Designing a minibinder for a bacterial peptidyl-prolyl cis-trans isomerase

Target isomerase: MRSRHRLVRRFMDHFAPELMTKAVMDTDAGQITLELFDADAPNTVANFVKLAKDGFYDGLAFHRVIDGFMAQGGCPNSREGAKGMAGTGGPGYTIDCEINSQKHQAGTLSMAHAGRNTGGSQFFICHEAQPHLDGVHTVFGLTGDMGVVLALKNGSKIKTVTISD

Starting binder: MREELKRRLEELMRKYRTDEEARKEFDKLATEFIEEFLRRKKEGEVDEEDEEAYKKVASFLILFPF

Computed backbone of the complex, before any changes:
């Protein structure tokens, strides 16, 4: 039953892209539209969607951006006035990895973690292909808005993350 | 100089989870290392040892302590 549902959803994502879950991340550098891979990483996408709808990401920063590599954000300790060090926080729980066949390419949205099955809220968006991360991090989305992604800097703010499904 | 930086980064990786000052220094040095590696790679100036060091450092930067 669940396998049939997942297969149908993957088929729909491929042939009917307007039915896919999308997120619009509004940042200091502009808007990033993310296609979310519901079929490949259902729990990871559900977690990201829940956190976005709860306003968890609002006001957080991309605390680690390295040109030619990736932009990383989603840490609650990156909020202005937070007491912890940016990069050390999460949502108070972890989720399991959902390793799949998606590759780390330019614009890939993938889950950061502190080891297998320790992801929480932190994510990164790749600047370029990072094949050494394939099979290690859950790929759960993709954007084509590379102009905005490459304009993100350390400290760039996430204003809002709006979900359309 | 490159070897000295690689050894320092490995030392900081061992302290990363338990030493806040090591985390701050690692993030700074790793960023510098990766930026320099990518510049040198575009110029064809990296070898296999440099590639392996990049993979270790870049993968470690995606990690975070709880």
């Amino acid at each position: 039953m669940r396998s049939r549902h997942r297969l149908v959803r993957r088929f729909m994502d491929h042939f009917a892209p307007e039915l896919m879950t999308k997120a619009v991340m509004d940042t200091d550098a502009g808007q990033i539209t993310l296609e979310l891979f519901d079929a490949d990483a259902p729990n990871t996408v559900a977690n990201f969607v829940k956190l976005a709808k709860d306003g968890f990401y609002d006001g957080l920063a991309f605390h680690r951006v390295i040109d030619g590599f990736m932009a990383q954000g989603g840490c609650p300790n990156s909020r202005e006035g937070a007491k912890g060090m940016a990069g050390t926080g999460g949502p108070g729980y972890t989720i399991d990895c959902e390793i799949n066949s998606q590759k780390h390419q330019a614009g890939t949205l993938s889950m950061a973690h502190a080891g297998r099955n320790t992801g929480g809220s932190q994510f990164f968006i790749c600047h370029e292909a990072q094949p050494h991360l394939d099979g290690v991090h859950t790929v759960f989305g993709l954007t084509g808005d590379m102009g905005v992604v490459l304009a993100l800097k350390n400290g760039s703010k996430i204003k809002t993350v709006t979900i359309s499904d | 100089m490159r070897e000295e930086l690689k050894r320092r980064l490995e030392e900081l990786m061992r302290k990363y989870r338990t030493d806040e000052e090591a985390r701050k220094e690692f993030d700074k040095l790793a960023t510098e290392f990766i930026e320099e590696f990518l510049r040198r790679k575009k110029e064809g100036e990296v070898d296999e040892e440099d590639e392996e060091a990049y993979k270790k450092v870049a993968s470690f930067l995606i990690l975070f302590p709880f």

All structures and binding outcomes here are predicted by a computer model, not measured.

What happens with E48→R + A53→L + A58→S? All lie in the binder's third helix, where A58 rests on target F69 and the other two make no steady target contact.

Result: The design outperforms the start in silico and becomes the parent sequence, the basis for further changes. S58 stays against target F69 and adds a hydrogen bond to target H132. With R48 and L53 still off the interface, this small hydroxyl is the likeliest contributor, though it is not tested alone.

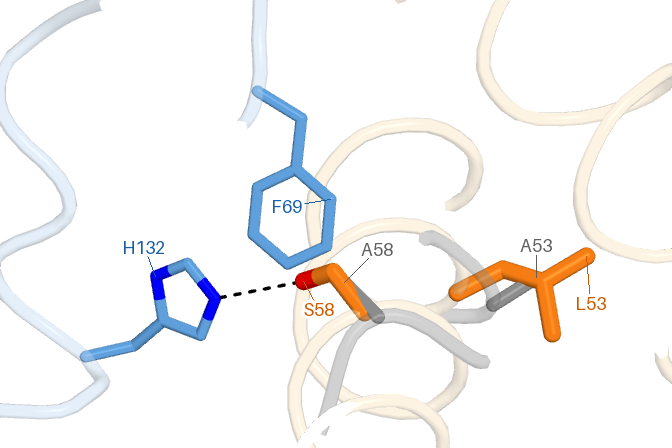
A58→S and A53→L with target F69 and H132, showing old side chains in gray, new ones in orange and target residues in blue. The close-ups each come from a single predicted structure, whose polar contacts are dashed; only those that persist from model to model count as bonds in the text.

How does K55→E + L63→S + F64→P fare? K55 lies against target H132. In the binder's tail loop, L63 touches target H113, while F64 shares a backbone hydrogen bond with it and covers target H113, A114 and Q122.

Result: Predicted affinity is higher, and all three changes are kept. E55 still meets target H132, S63 hydrogen-bonds to the backbone of target H113, and P64 sits on target H113 and A114. Binder I62 gains a backbone hydrogen bond to target Q72 and binder P65 reaches target T88, although binder Y16 loses its bond to target R64. A small serine beside a rigid proline may seat the loop better.

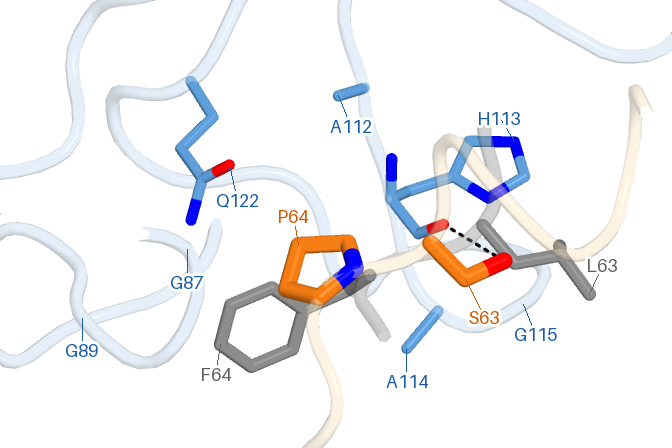
F64→P and L63→S with target A112, H113, A114 and Q122.

What about T31→V + E55→L + S63→N? T31, in the second helix, touches target I66, E55 meets target H132, and S63 bonds to the backbone of target H113.

Result: The predicted loss is large, so the parent sequence stands. V31 and L55 keep their partners, but N63 lies on target H113 and A114 without the hydrogen bond. Binder I34, Y54 and I62 also lose contacts with target F69, H132 and Q72, respectively. The larger asparagine may displace the loop and its neighbors.

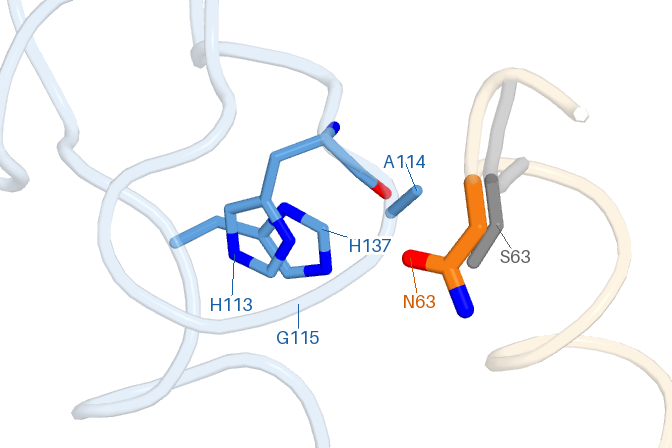
S63→N with target H113, A114, G115 and H137.

What does I34→V + E55→L + L61→V do? I34 in the second helix contacts target I66 and F69. In the third, E55 touches target H132, and L61 leans on target R64 while hydrogen-bonding to it through the backbone.

Result: The design underperforms in silico and is dropped. V61 keeps hold of target R64 and adds target I66 and F69, but binder I62 loses its bond to target Q72 and binder P64 leaves target H113 and A114. Binder Y16 and E35 gain hydrogen bonds, the latter close to the like charge of target D67. Valine, which branches near the backbone, may shift the adjoining loop.

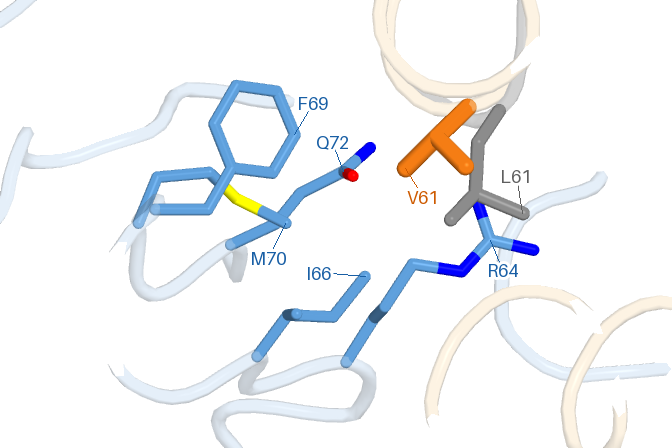
L61→V with target R64, I66, F69 and Q72.

How does the complex respond to R17→M + T31→M + I62→F? Loop residue R17 grazes target A114, and T31 touches target I66. I62, ending the third helix, nestles among target F69, M70, F124, L133 and H137.

Result: Predicted affinity is far lower, and the changes are discarded. The model cannot place the binder reliably, so new contacts are unknown. A phenyl ring may be too bulky for this largely hydrophobic pocket, though either methionine could contribute.

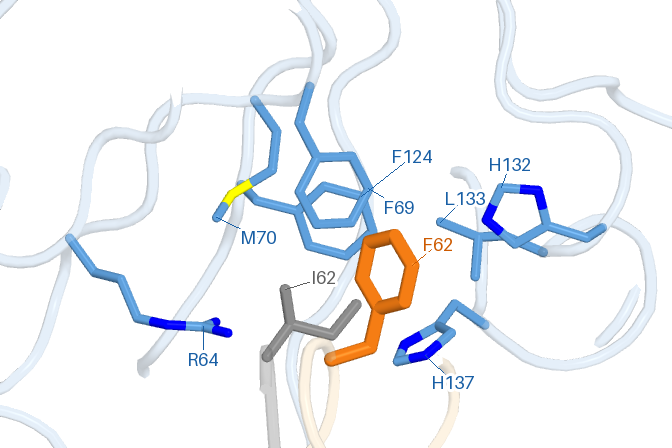
I62→F with target F69, M70, F124, L133 and H137.

What follows from Y54→T + I62→Q + P65→R? Y54 in the third helix hydrogen-bonds to target Q130 and lies against target H132, I62 fills the pocket, and P65 in the tail touches target T88.

Result: These changes are predicted to destabilize the complex severely and are not kept. No dependable binding arrangement emerges. Burying a polar amide among nonpolar groups is probably costly, but removing the tyrosine and proline may matter too.

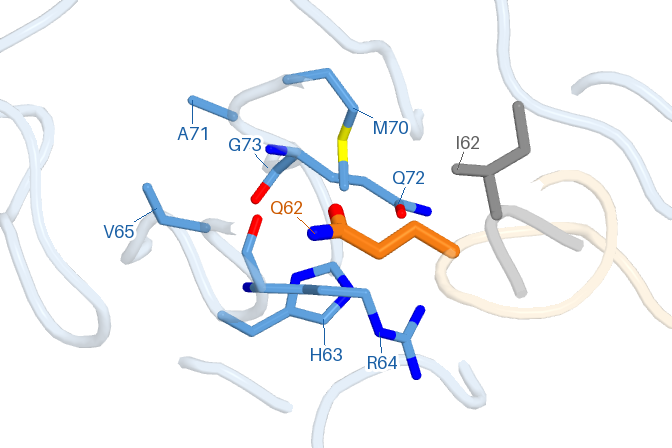
I62→Q, laid onto the parent sequence's pose, with target R64, M70 and Q72.

Where does E4→D + A30→G + I34→V lead? E4 in the first helix and A30 in the second have no lasting target contact, while I34 touches target I66 and F69.

Result: It brings a predicted gain and becomes the parent sequence. D4 and G30 remain off the interface, and V34 only brushes target I66. The contacts do not explain the improvement.

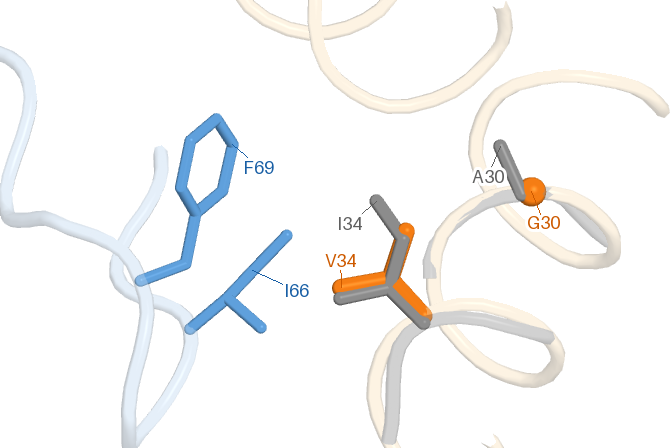
I34→V and A30→G with target I66 and F69.

What is the effect of K24→M + I62→S + S63→D? K24 in the second helix lies on target M85, I62 occupies the pocket, and S63 bonds to the backbone of target H113.

Result: The design underperforms by a wide margin in silico and is set aside. M24 still touches target M85, but S62 retains only target F124, and D63 meets target H113 and A114 without a hydrogen bond. An underfilled pocket probably outweighs a new bond from binder R17 to the backbone of target A114.

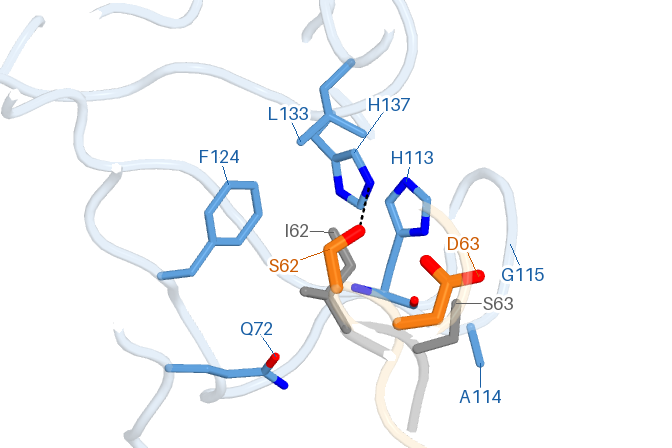
I62→S and S63→D with target Q72, H113, A114 and F124.

How does R7→K + E55→K + K56→R compare? E55 rests on target H132, whereas R7 in the first helix and K56 in the third have no steady target partner.

Result: Predicted affinity is about unchanged, and the parent sequence stays. K55 also rests on target H132, while binder P64 loses touch with target A114. Charge at binder position 55 seems to matter little, suggesting that the earlier gain with K55→E owes more to the loop changes.

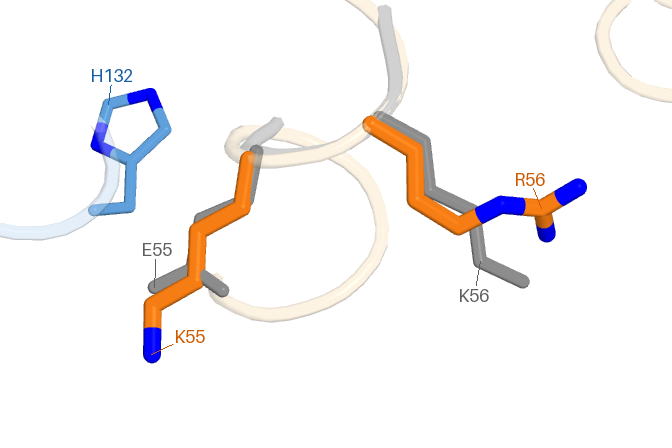
E55→K and K56→R with target H132.

What comes of T31→Y + V34→Y + L38→H? Along the second helix, T31 contacts target I66, V34 skims it, and L38 sits on target G68.

Result: A large predicted loss rules these changes out. Both tyrosines touch target I66, Y34 also reaches target F69, and H38 hydrogen-bonds to the backbone of target G68. However, binder I62 loses its bond to target Q72, so the bulky rings may wedge the binder out of position.

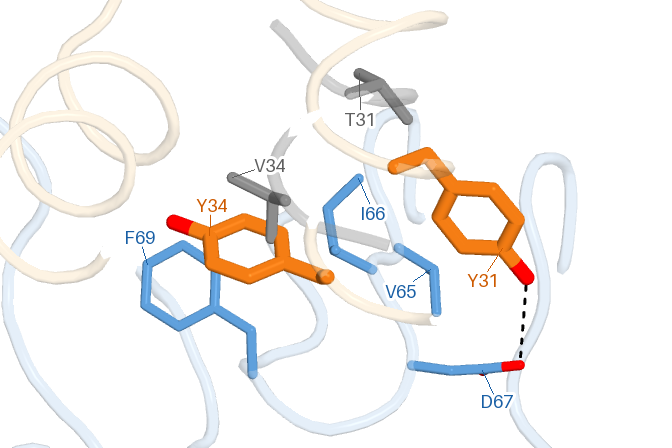
T31→Y and V34→Y with target I66, D67 and F69.

What happens with E20→P + S59→T + I62→L? E20 in the second helix lightly touches target M85, S59 in the third grazes target H132 and L133, and I62 sits in the pocket.

Result: The design roughly ties in silico and is not adopted. P20 makes no steady contact, and T59 settles against target L133. L62 keeps most pocket contacts and bonds backbone to backbone with target H113, while binder S63 and P64 lose contacts there. A similarly sized aliphatic side chain appears to suit the pocket.

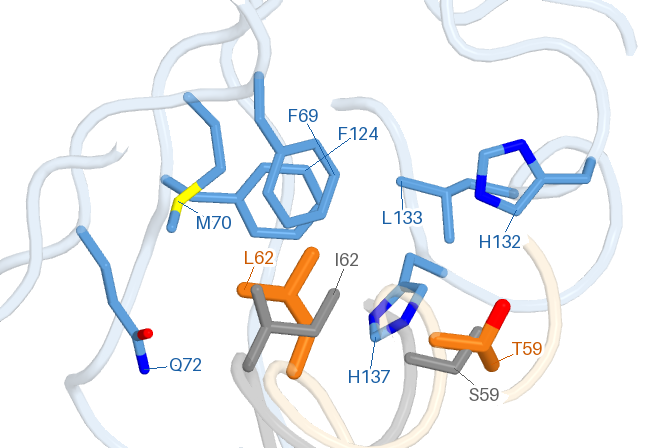
I62→L and S59→T with target F69, M70, F124 and L133.

What about E35→A + L38→Q + S63→E? In the second helix, E35 brushes target I66 and L38 covers target G68, while loop residue S63 bonds to target H113.

Result: Predicted affinity is lower, so the parent sequence remains. A35 still brushes target I66, and Q38 adds a hydrogen bond to the backbone of target G68. E63 touches target A114 but lacks serine's bond, and its long, charged side chain plausibly fits poorly against the target loop.

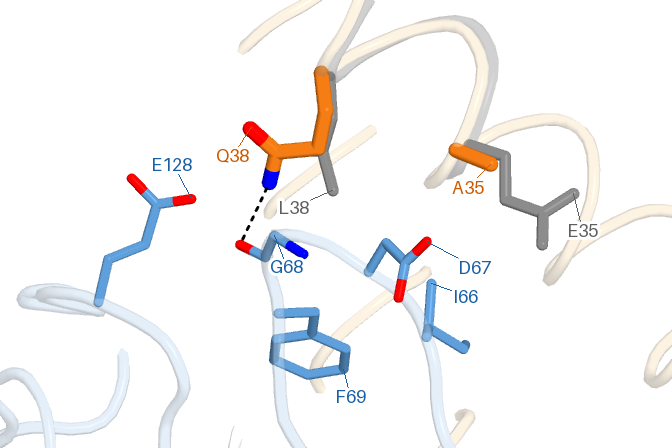
L38→Q and E35→A with target I66, G68 and F69.

How does R17→D + E51→D + F60→I fare? R17 makes glancing contact with target A114, and third-helix residues E51 and F60 make none that persists.

Result: The changes are predicted to stabilize the complex and are carried forward. None of the new residues steadily touches the target. Binder S63 trades its bond to target H113 for contact with target A114, while target R64 loses its packing with binder L61 and has the like-charged binder R23 nearby. These shifts offer no clear explanation.

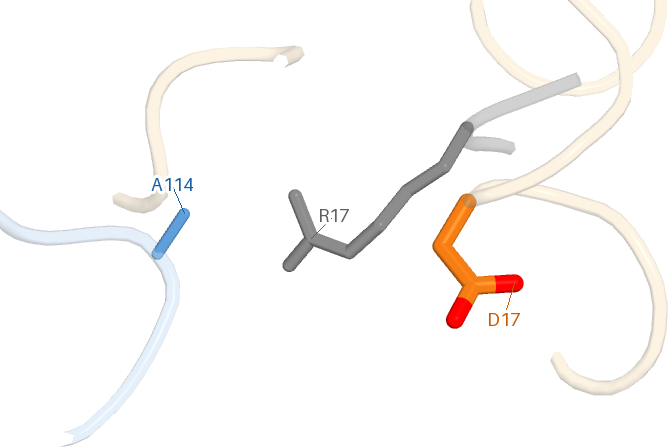
R17→D with target A114.

What does E55→K + S58→G + S63→L do? E55 touches target H132, S58 hydrogen-bonds to that histidine and rests on target F69, and S63 lies against target A114.

Result: Predicted affinity is much lower, and nothing is kept. K55 retains its contact and L63 covers target H113 and A114, but G58 loses the hydrogen bond and hardly reaches target F69. Since E55→K is tolerated in an earlier design, the likely causes are the helix-loosening glycine, the larger leucine, or both.

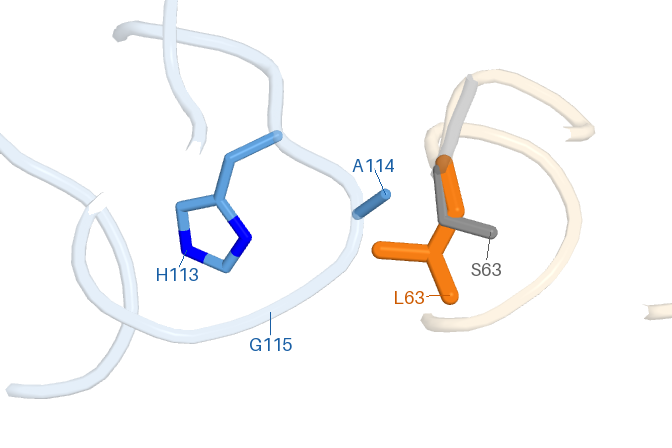
S63→L with target H113, A114 and G115.

What follows from E55→S + I62→D + S63→T? E55 meets target H132, I62 fills the pocket and bonds to target Q72, and S63 touches target A114.

Result: The design underperforms heavily in silico and is dropped. Its placement is too uncertain to read contacts from. A negative charge in the hydrophobic pocket is the most plausible cause, though it is not isolated.

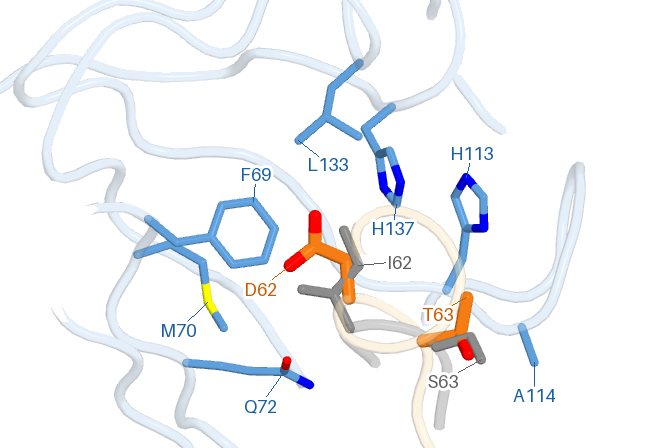
I62→D and S63→T with target F69, M70, Q72, H113 and A114.

How does E35→H + L38→K + E55→W compare? E35 skims target I66, L38 lies on target G68 and F69, and E55 contacts target H132.

Result: There is no clear predicted gain or loss, and the parent sequence is retained. K38 hydrogen-bonds to the backbone of target G68 and forms a salt bridge with target E128, but leaves target F69. H35 remains peripheral, and W55 touches target H132. The new polar contacts may merely offset lost hydrophobic packing.

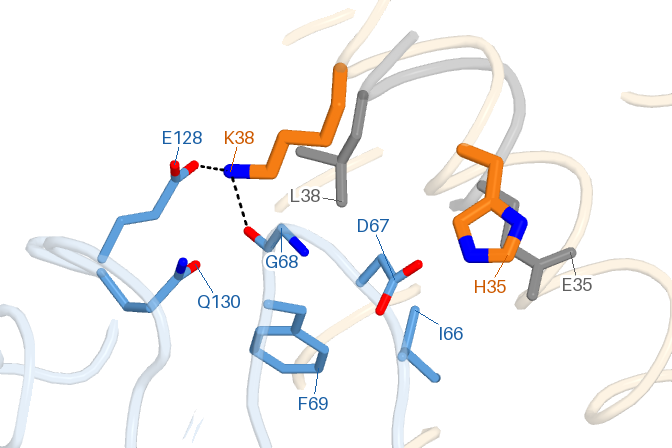
L38→K and E35→H with target I66, G68, F69 and E128.

The best design overall carries E4→D + R17→D + A30→G + I34→V + E48→R + E51→D + A53→L + K55→E + A58→S + F60→I + L63→S + F64→P, and its predicted affinity is far higher than the start's.

Final binder: MREDLKRRLEELMRKYDTDEEARKEFDKLGTEFVEEFLRRKKEGEVDREDDELYEKVSSILISPPF

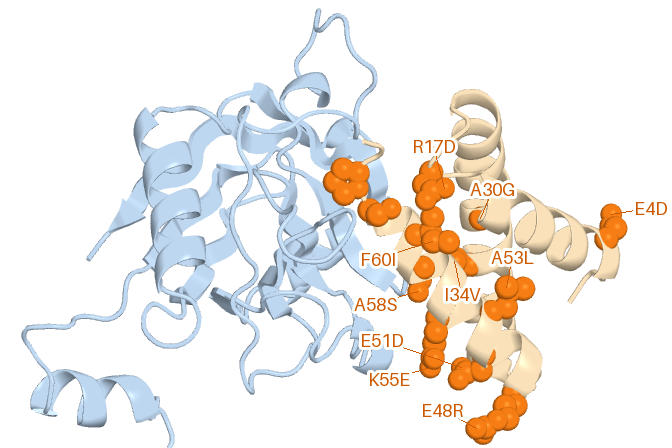
The whole final complex, with the target pale blue, the binder pale orange and side chains that differ from the start as orange spheres.

What does this target want from a binder? The predictions favor isoleucine at binder position 62, with leucine apparently tolerated, in the pocket of target F69, M70, F124, L133 and H137. They also favor a small S58 beside target F69 and H132, and a compact S63 and P64 along target H113 and A114. Serine's size at 63 may matter more than its hydrogen bond, which the best design lacks.

Around these, the modelled interface keeps binder D27 salt-bridged and the L61 backbone hydrogen-bonded to target R64, with T31 on target I66, Y54 on target Q130 and H132, and P65 on target G87 and T88. Binder position 55 accepts varied side chains.

The predictions disfavor aromatic, polar or charged residues at binder position 62, residues larger than serine at 63, and bulky rings at 31 and 34. Because every design combines changes, these preferences remain inferences.